Variants of a minibinder against a mycobacterial PPE family protein

The starting design is a 66-residue minibinder whose two helices, joined by a loop, lie against a mostly helical surface of a PPE family domain-containing protein from Mycobacteriaceae. All structures and binding effects described here are computed predictions, not experimental measurements.

Target sequence: MPETNLIIGENWPHYDETAYAREADSQRVYAEQSGTASQAALAAADYTKPSFQGAAGTELTQRLTDRHHAHTEDETRHHNVAGWLDLANQNITWAKNTMNTATTDYHRSYEDAARRAIEETWTQQQLRDVKAILVQQAQNKVASTRSAFDDNHAAIAAGIASGAPPVAPKSLPAAAITHPPGTVVEA

Starting design: MTPEEQLAKALRKSDRLLRFNDKLDAVFKAARPADTPSDPDKLTMDQFLEEYRKVRAAVEAEEAAD

Backbone model:
């Protein structure tokens, strides 16, 4: 228990991963609304072209076509942001699970070392030396996990800001991805 | 409903969505990689979610009043 605080330190990611998944779903709702508005604008433009003549009809048709394109761009942007938010959820979840596993693995390893210390009649200093190694190994895992989390979080934030299609960050293990970016591009 | 009335309603909804998405574009572009208050025009990811919720609530209130 006390070693958990020592191992994790200030590395715990203080994010609510479920909030990110929920807002990804919200983005998909607005993607659907934008897609519907895009199709409505296109249909209106197609209706207007033969039905309204002259410069006013041409201008109205062009305005509706421009709206169709604007709504299509927004639909794509919403899908892209939703995918990035799912990756944020998965990154936070992965980092928390990996840090928790690092502490559980430490406790198991120390319990094994303590049992061997009795069986093999280690000195107190020998057990302390093994404990220090096990703590350092767990700390290294937590620190490397936090570093990878930060890199992934930065890539995700940049993706949201740019509007680019979501791409799984390089430092996020494939096993952590439960909603691959390819599936989040679907309607 | 006449075709003209349907068009007017669709244009009002289109205008609201365009305004909403313009506000969201500013929020999206303000996203940043770390929880640091280094730039008043930049938002952490948690601040981004909060600003997104506020913009969404304002739009939903407009739709309810319309």
């Amino acid at each position: 228990m006390p070693e958990t605080n020592l191992i994790i330190g200030e590395n715990w990611p203080h994010y609510d991963e479920t909030a990110y998944a929920r807002e990804a779903d919200s983005q998909r709702v607005y993607a659907e609304q934008s897609g519907t508005a895009s199709q409505a604008a296109l249909a209106a433009a197609d209706y207007t072209k033969p039905s309204f003549q002259g410069a006013a009809g041409t201008e109205l048709t062009q305005r509706l076509t421009d709206r169709h394109h604007a709504h299509t761009e927004d639909e794509t942007r919403h899908h892209n942001v939703a995918g990035w938010l799912d990756l944020a959820n998965q990154n936070i979840t992965w980092a928390k699970n990996t840090m928790n596993t690092a502490t559980t693995d430490y406790h198991r390893s120390y319990e094994d070392a303590a049992r061997r210390a009795i069986e093999e009649t280690w000195t107190q200093q020998q057990l302390r030396d093994v404990k220090a190694i096990l703590v350092q190994q767990a700390q290294n895992k937590v620190a490397s996990t936090r570093s990878a989390f930060d890199d992934n979080h930065a890539a995700i934030a940049a993706g949201i800001a740019s509007g680019a299609p979501p791409v799984a960050p390089k430092s996020l293990p494939a096993a952590a991805i439960t909603h691959p970016p390819g599936t989040v591009v679907e309607a | 409903m006449t075709p003209e009335e349907q068009l007017a309603k669709a244009l009002r909804k289109s205008d609201r969505l365009l305004r909403f998405n313009d506000k969201l574009d500013a929020v999206f572009k303000a996203a940043r990689p770390a929880d640091t208050p280094s730039d008043p025009d930049k938002l952490t990811m948690d601040q981004f979610l909060e600003e997104y919720r506020k913009v969404r609530a304002a739009v939903e209130a407009e739709e309810a009043a319309d």

The binder's first helix runs along the target from Arg67 to Val81, mixing nonpolar contacts with hydrogen bonds and salt bridges. Its second helix follows the target from Tyr15 to Tyr30, and both reach target Ile160. Each variant mutates the incumbent, the best binder design so far, and is compared with it.

D15P replaces a first-helix aspartate that forms a salt bridge with target Arg67. The variant is expected to be a weaker binder, and it cannot be placed reliably on the target. Proline removes the charge and tends to break helices, and either could be responsible.

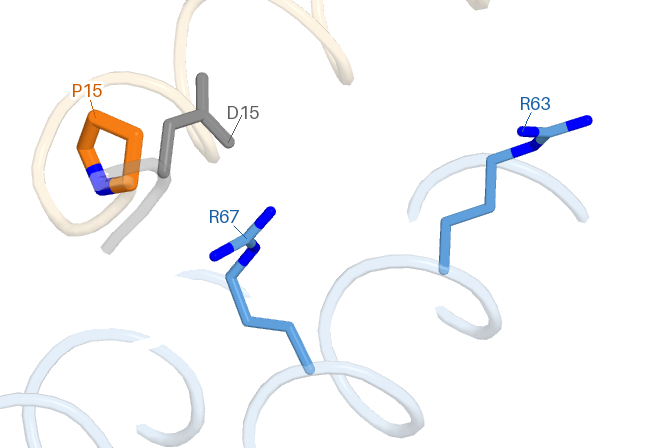
D15P near target Arg63 and Arg67, with the old side chain in gray, the new one in orange and target residues in blue. Here and below, any dashes link polar atoms that lie close in one sampled model; the text follows the consensus of the predictions, so the two can differ.

F20V shrinks a first-helix side chain that rests against target Tyr30. The predicted effect is neutral, and the starting design remains the incumbent. Valine still reaches Tyr30, suggesting that this contact does not require an aromatic ring.

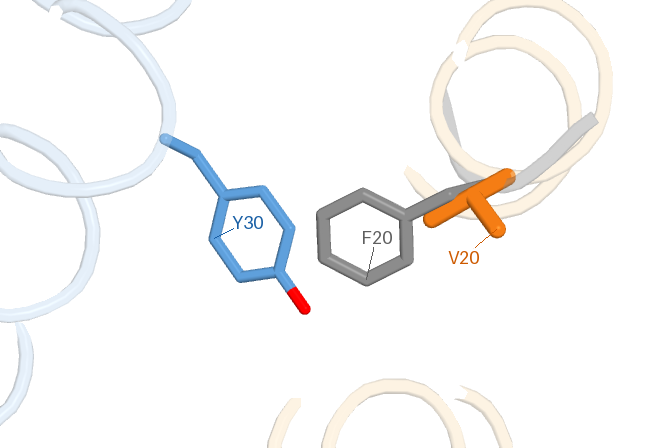
F20V beside target Tyr30.

K29T+R56K alters both helices: binder Lys29 grazes target Ala161, while binder Arg56 pairs with the target's Glu23, hydrogen-bonds to its Ser26 and lies against its Tyr30. The predicted effect is negative, with no dependable binding geometry. Lysine may be unable to reproduce the network made by arginine's broad guanidinium group, though neither mutation is tested alone.

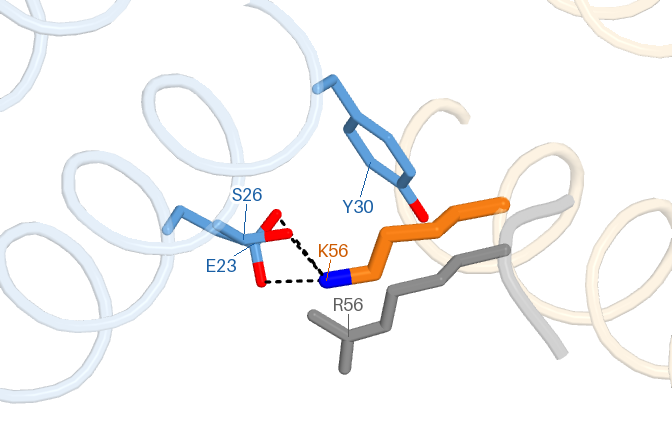
R56K with target Glu23, Ser26 and Tyr30.

D25Q removes the charge from a first-helix residue that forms a salt bridge with target Arg77. Predicted binding is essentially unchanged, and the mutation is not kept. Glutamine still lies against Arg77, so the charge pairing seems dispensable.

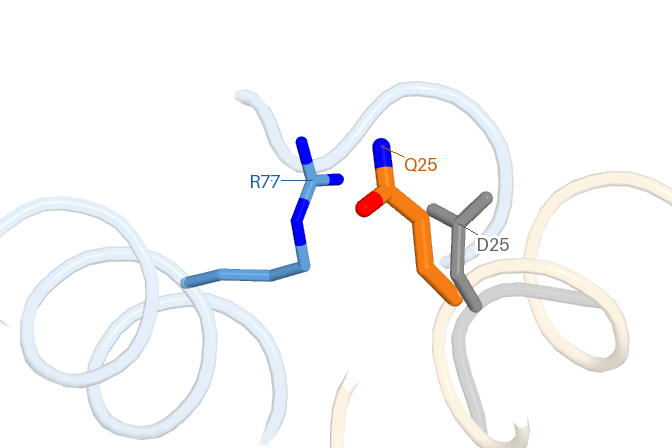
D25Q next to target Arg77.

L18S+K29D changes two first-helix residues, a leucine that sits against target Arg67 and His71 and the lysine near target Ala161. A weaker binder is expected, and its position on the target is uncertain. Serine probably gives up useful nonpolar contact, but both new residues also favor helices less than the old ones, so the cause is unresolved.

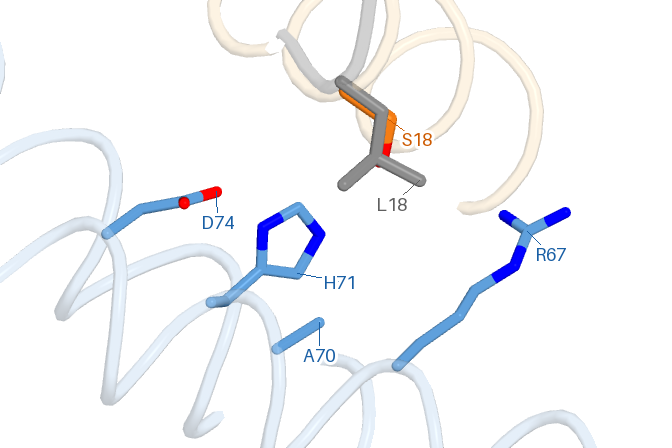
L18S with target Arg67, Ala70, His71 and Asp74.

M45E mutates a second-helix methionine nestled among target Tyr20, His153, Ala157 and Ile160. Here the predicted effect is negative, and no reliable complex emerges. A likely reason is the cost of stripping water from a carboxylate to bury it in a largely nonpolar pocket.

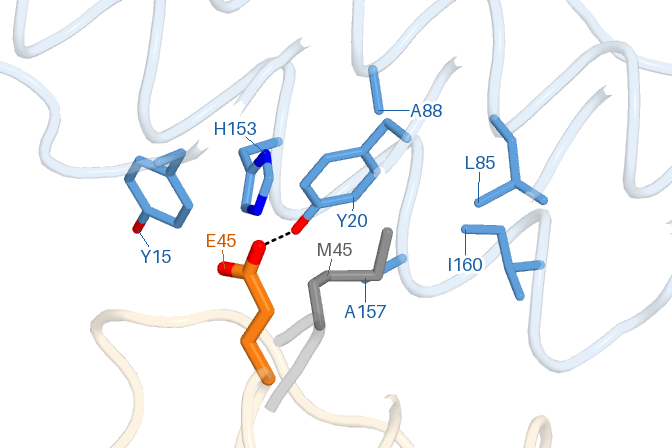
M45E among target residues including Tyr20, His153, Ala157 and Ile160.

A10L enlarges a first-helix alanine that has no consistent contact with the target. This variant is expected to be a stronger binder and becomes the incumbent. The leucine reaches target Ala40, and the backbone of binder Leu11 gains a hydrogen bond to target Arg67, although binder Leu17 loses touch with target Gln33. The longer side chain plausibly fills space that two facing alanines leave open.

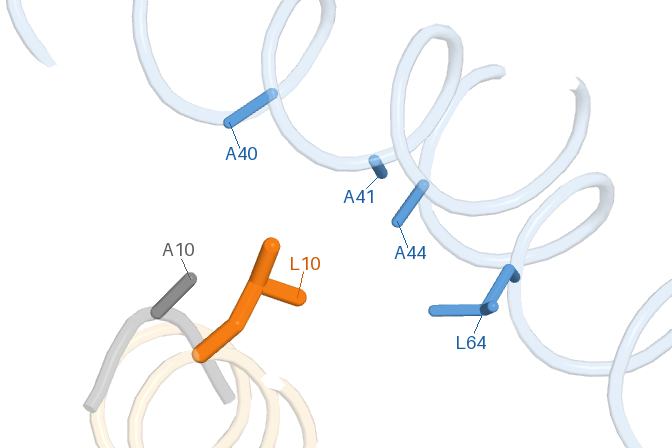
A10L with target Ala40, Ala41, Ala44 and Leu64.

V59Y, made on the A10L design, replaces a second-helix valine that does not steadily engage the target. The predicted effect is large and positive, and the mutation is carried forward. The tyrosine lies against target Tyr30 and hydrogen-bonds to target Gln33, while binder Phe48 gains contact with target Leu85. A ring tipped with a hydroxyl appears well suited to these neighboring aromatic and polar partners.

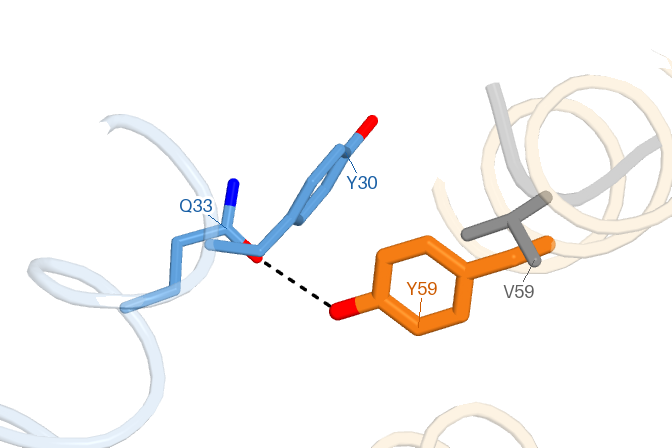
V59Y beside target Tyr30 and Gln33.

A31E+M45L changes a loop alanine touching target Ile160 and the methionine in the pocket lined by target Tyr20, His153, Ala157 and Ile160. The pair is expected to bind about as well as the incumbent and is not adopted. The glutamate finds no lasting partner, while leucine keeps the pocket contacts and adds a backbone hydrogen bond to target His153. The pocket seems to accept another nonpolar side chain of similar size.

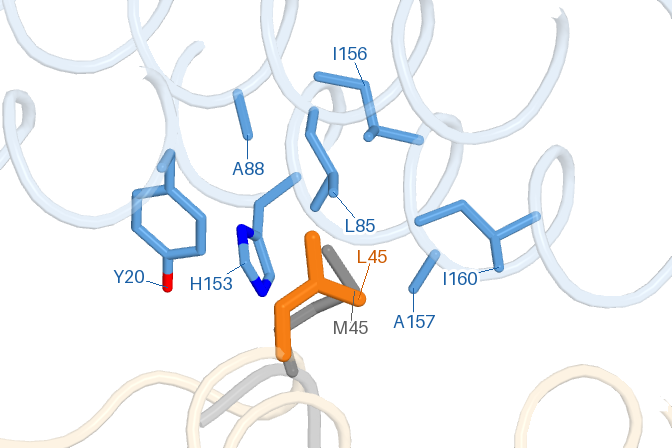
M45L among target residues including Tyr20, His153, Ala157 and Ile160.

Y59E substitutes glutamate for the tyrosine that engages target Tyr30 and Gln33. The result is expected to be a much weaker binder, so tyrosine stays. Glutamate holds neither contact, supporting the inference that the reach and flat surface of the ring matter here.

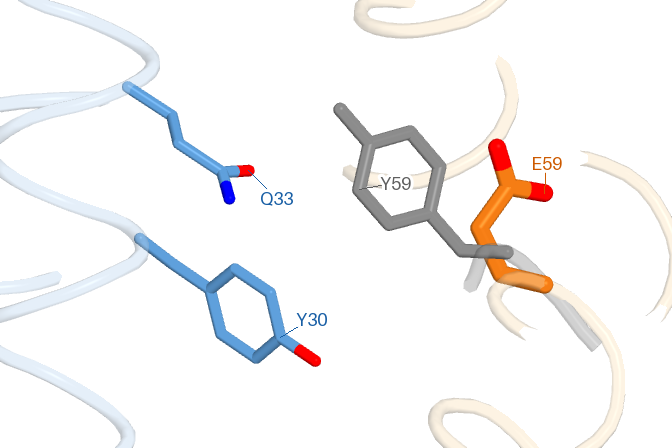
Y59E beside target Tyr30 and Gln33.

P33L replaces a loop proline that rests on target Ala154. Its predicted effect is negative. Leucine still touches Ala154, but binder Asn21, Asp46 and Tyr52 lose interactions with target His78, Tyr20 and Ser26, respectively. The local contact does not explain the result; proline's rigidity may help the loop position both helices.

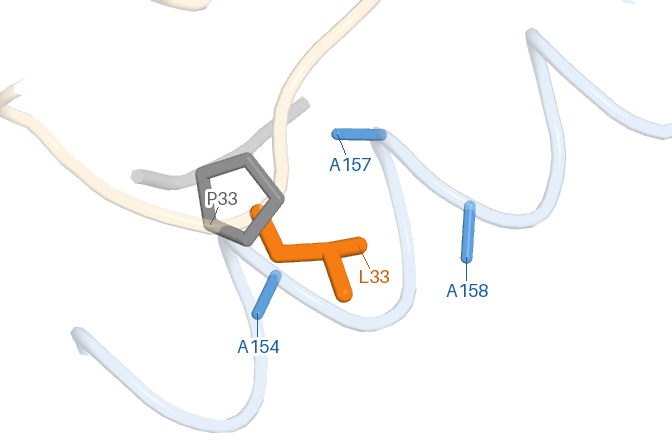
P33L with target Ala154, Ala157 and Ala158.

D46P+R53V alters the second helix, where the aspartate touches target Tyr15 and hydrogen-bonds to target Tyr20, and the arginine forms a salt bridge with target Glu23. The predicted effect is negligible, and the incumbent stands. Proline stays against Tyr15 and valine against Glu23, without the polar bonds, which apparently add little. Position 46 lies near the start of its helix, where proline is usually easier to accommodate.

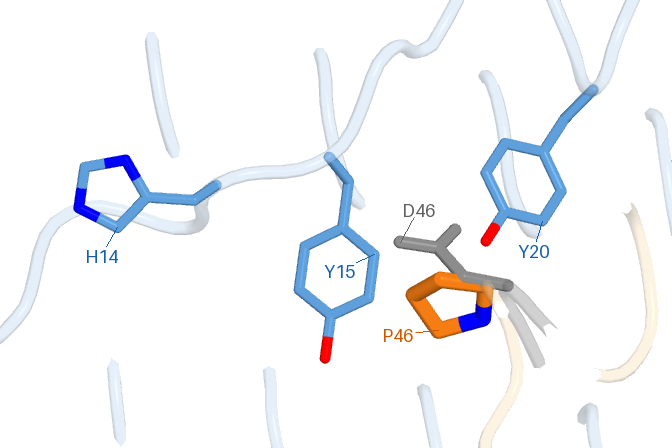
D46P with target His14, Tyr15 and Tyr20.

A31L+R32D mutates adjacent loop residues, the alanine on target Ile160 and an arginine that only brushes target Ala157. A stronger binder is expected, and both mutations enter the incumbent. Leucine spans target Ala157 and Ile160, the aspartate remains peripheral, and binder Pro33 gains contact with target Ala158. Fuller coverage of this nonpolar patch is a plausible explanation, but a contribution from R32D cannot be excluded.

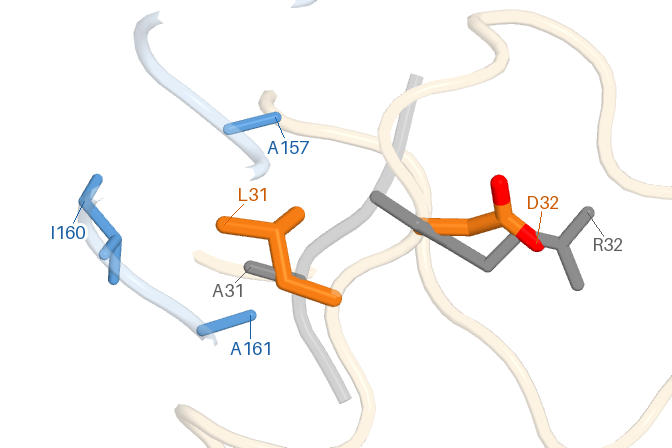
A31L+R32D with target Ala157, Ile160 and Ala161.

L24S puts a small polar residue in place of a first-helix leucine that only skims target His78. Binding is predicted to stay about level, and leucine is retained. Serine is equally marginal to the interface, which probably explains the indifference.

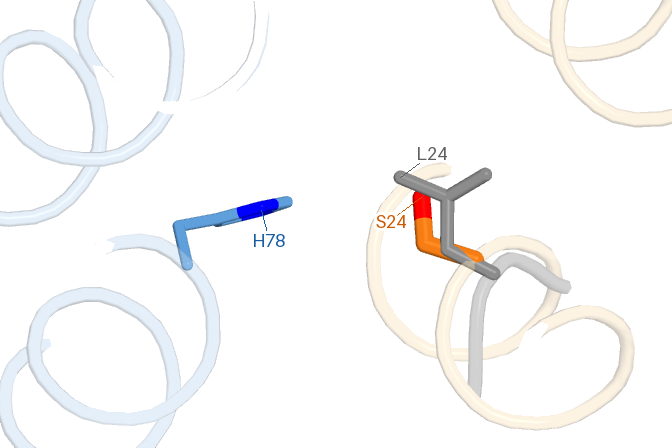
L24S near target His78.

F28D+Y52Q replaces an aromatic residue in each helix. The phenylalanine contacts target Arg77, Val81 and Ile160, and the tyrosine lies along target Glu23, Ser26 and Gln27, hydrogen-bonding to the serine. The predicted effect is neutral, and the pair is not carried forward. Aspartate keeps only the Ile160 contact, while glutamine touches Glu23 and hydrogen-bonds to Gln27. The contacts do not explain why losing both rings costs so little.

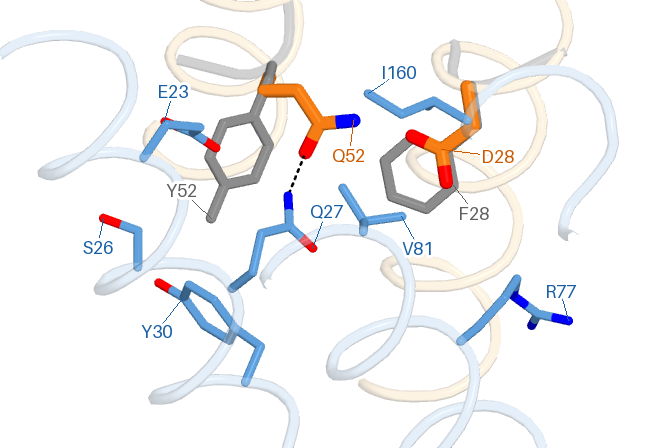
F28D+Y52Q with target residues including Glu23, Ser26, Gln27, Arg77, Val81 and Ile160.

D25A truncates the aspartate paired with target Arg77. The variant is expected to be neither a stronger nor a weaker binder, leaving the incumbent in place. Alanine still touches Arg77 and, like glutamine earlier, suggests that this salt bridge contributes little.

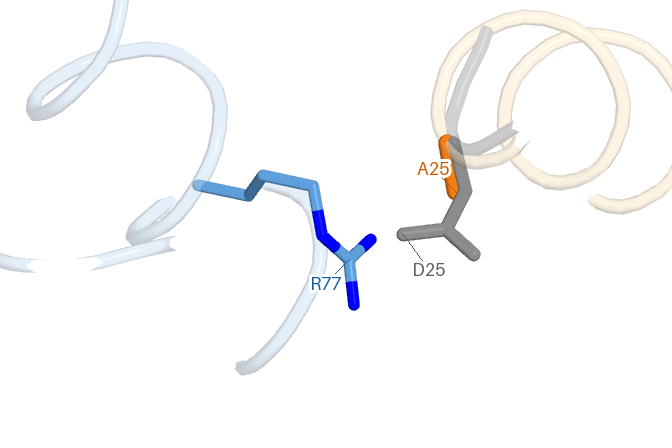
D25A next to target Arg77.

The best design overall carries A10L+A31L+R32D+V59Y and is expected to be a much stronger binder than the starting design.

Final design: MTPEEQLAKLLRKSDRLLRFNDKLDAVFKALDPADTPSDPDKLTMDQFLEEYRKVRAAYEAEEAAD

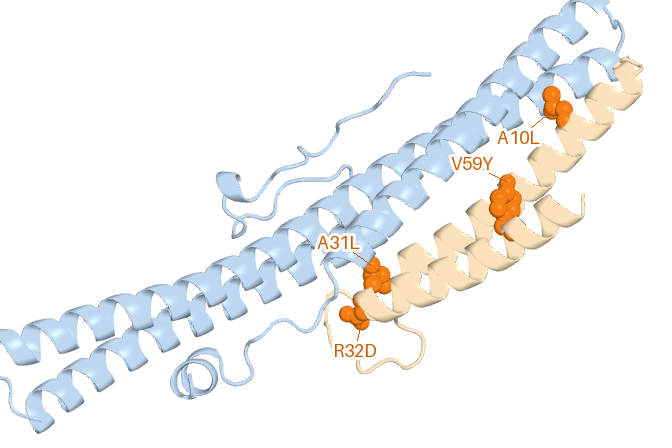
The final complex, with the target in pale blue, the binder in pale orange and side chains that differ from the start as orange spheres.

Against this target, the predictions most clearly favor tyrosine at binder position 59, meeting target Tyr30 and Gln33. They also favor nonpolar side chains that reach alanine-rich surfaces: leucine at position 10 over target Ala40, leucine at 31 (tested only with Asp32) over target Ala157 and Ile160, and methionine or possibly leucine at 45 in the pocket beside target Tyr20. Binder Pro33 appears worth keeping, as do binder Leu18 and Arg56, although the evidence for those two comes from paired mutations. Binder positions 20, 24 and 25 accept the substitutions tried, as do 28 with 52 and 46 with 53, so a modelled contact is not necessarily an essential one. The predictions disfavor glutamate at 45 or 59 and proline at 15, in the middle of the first helix.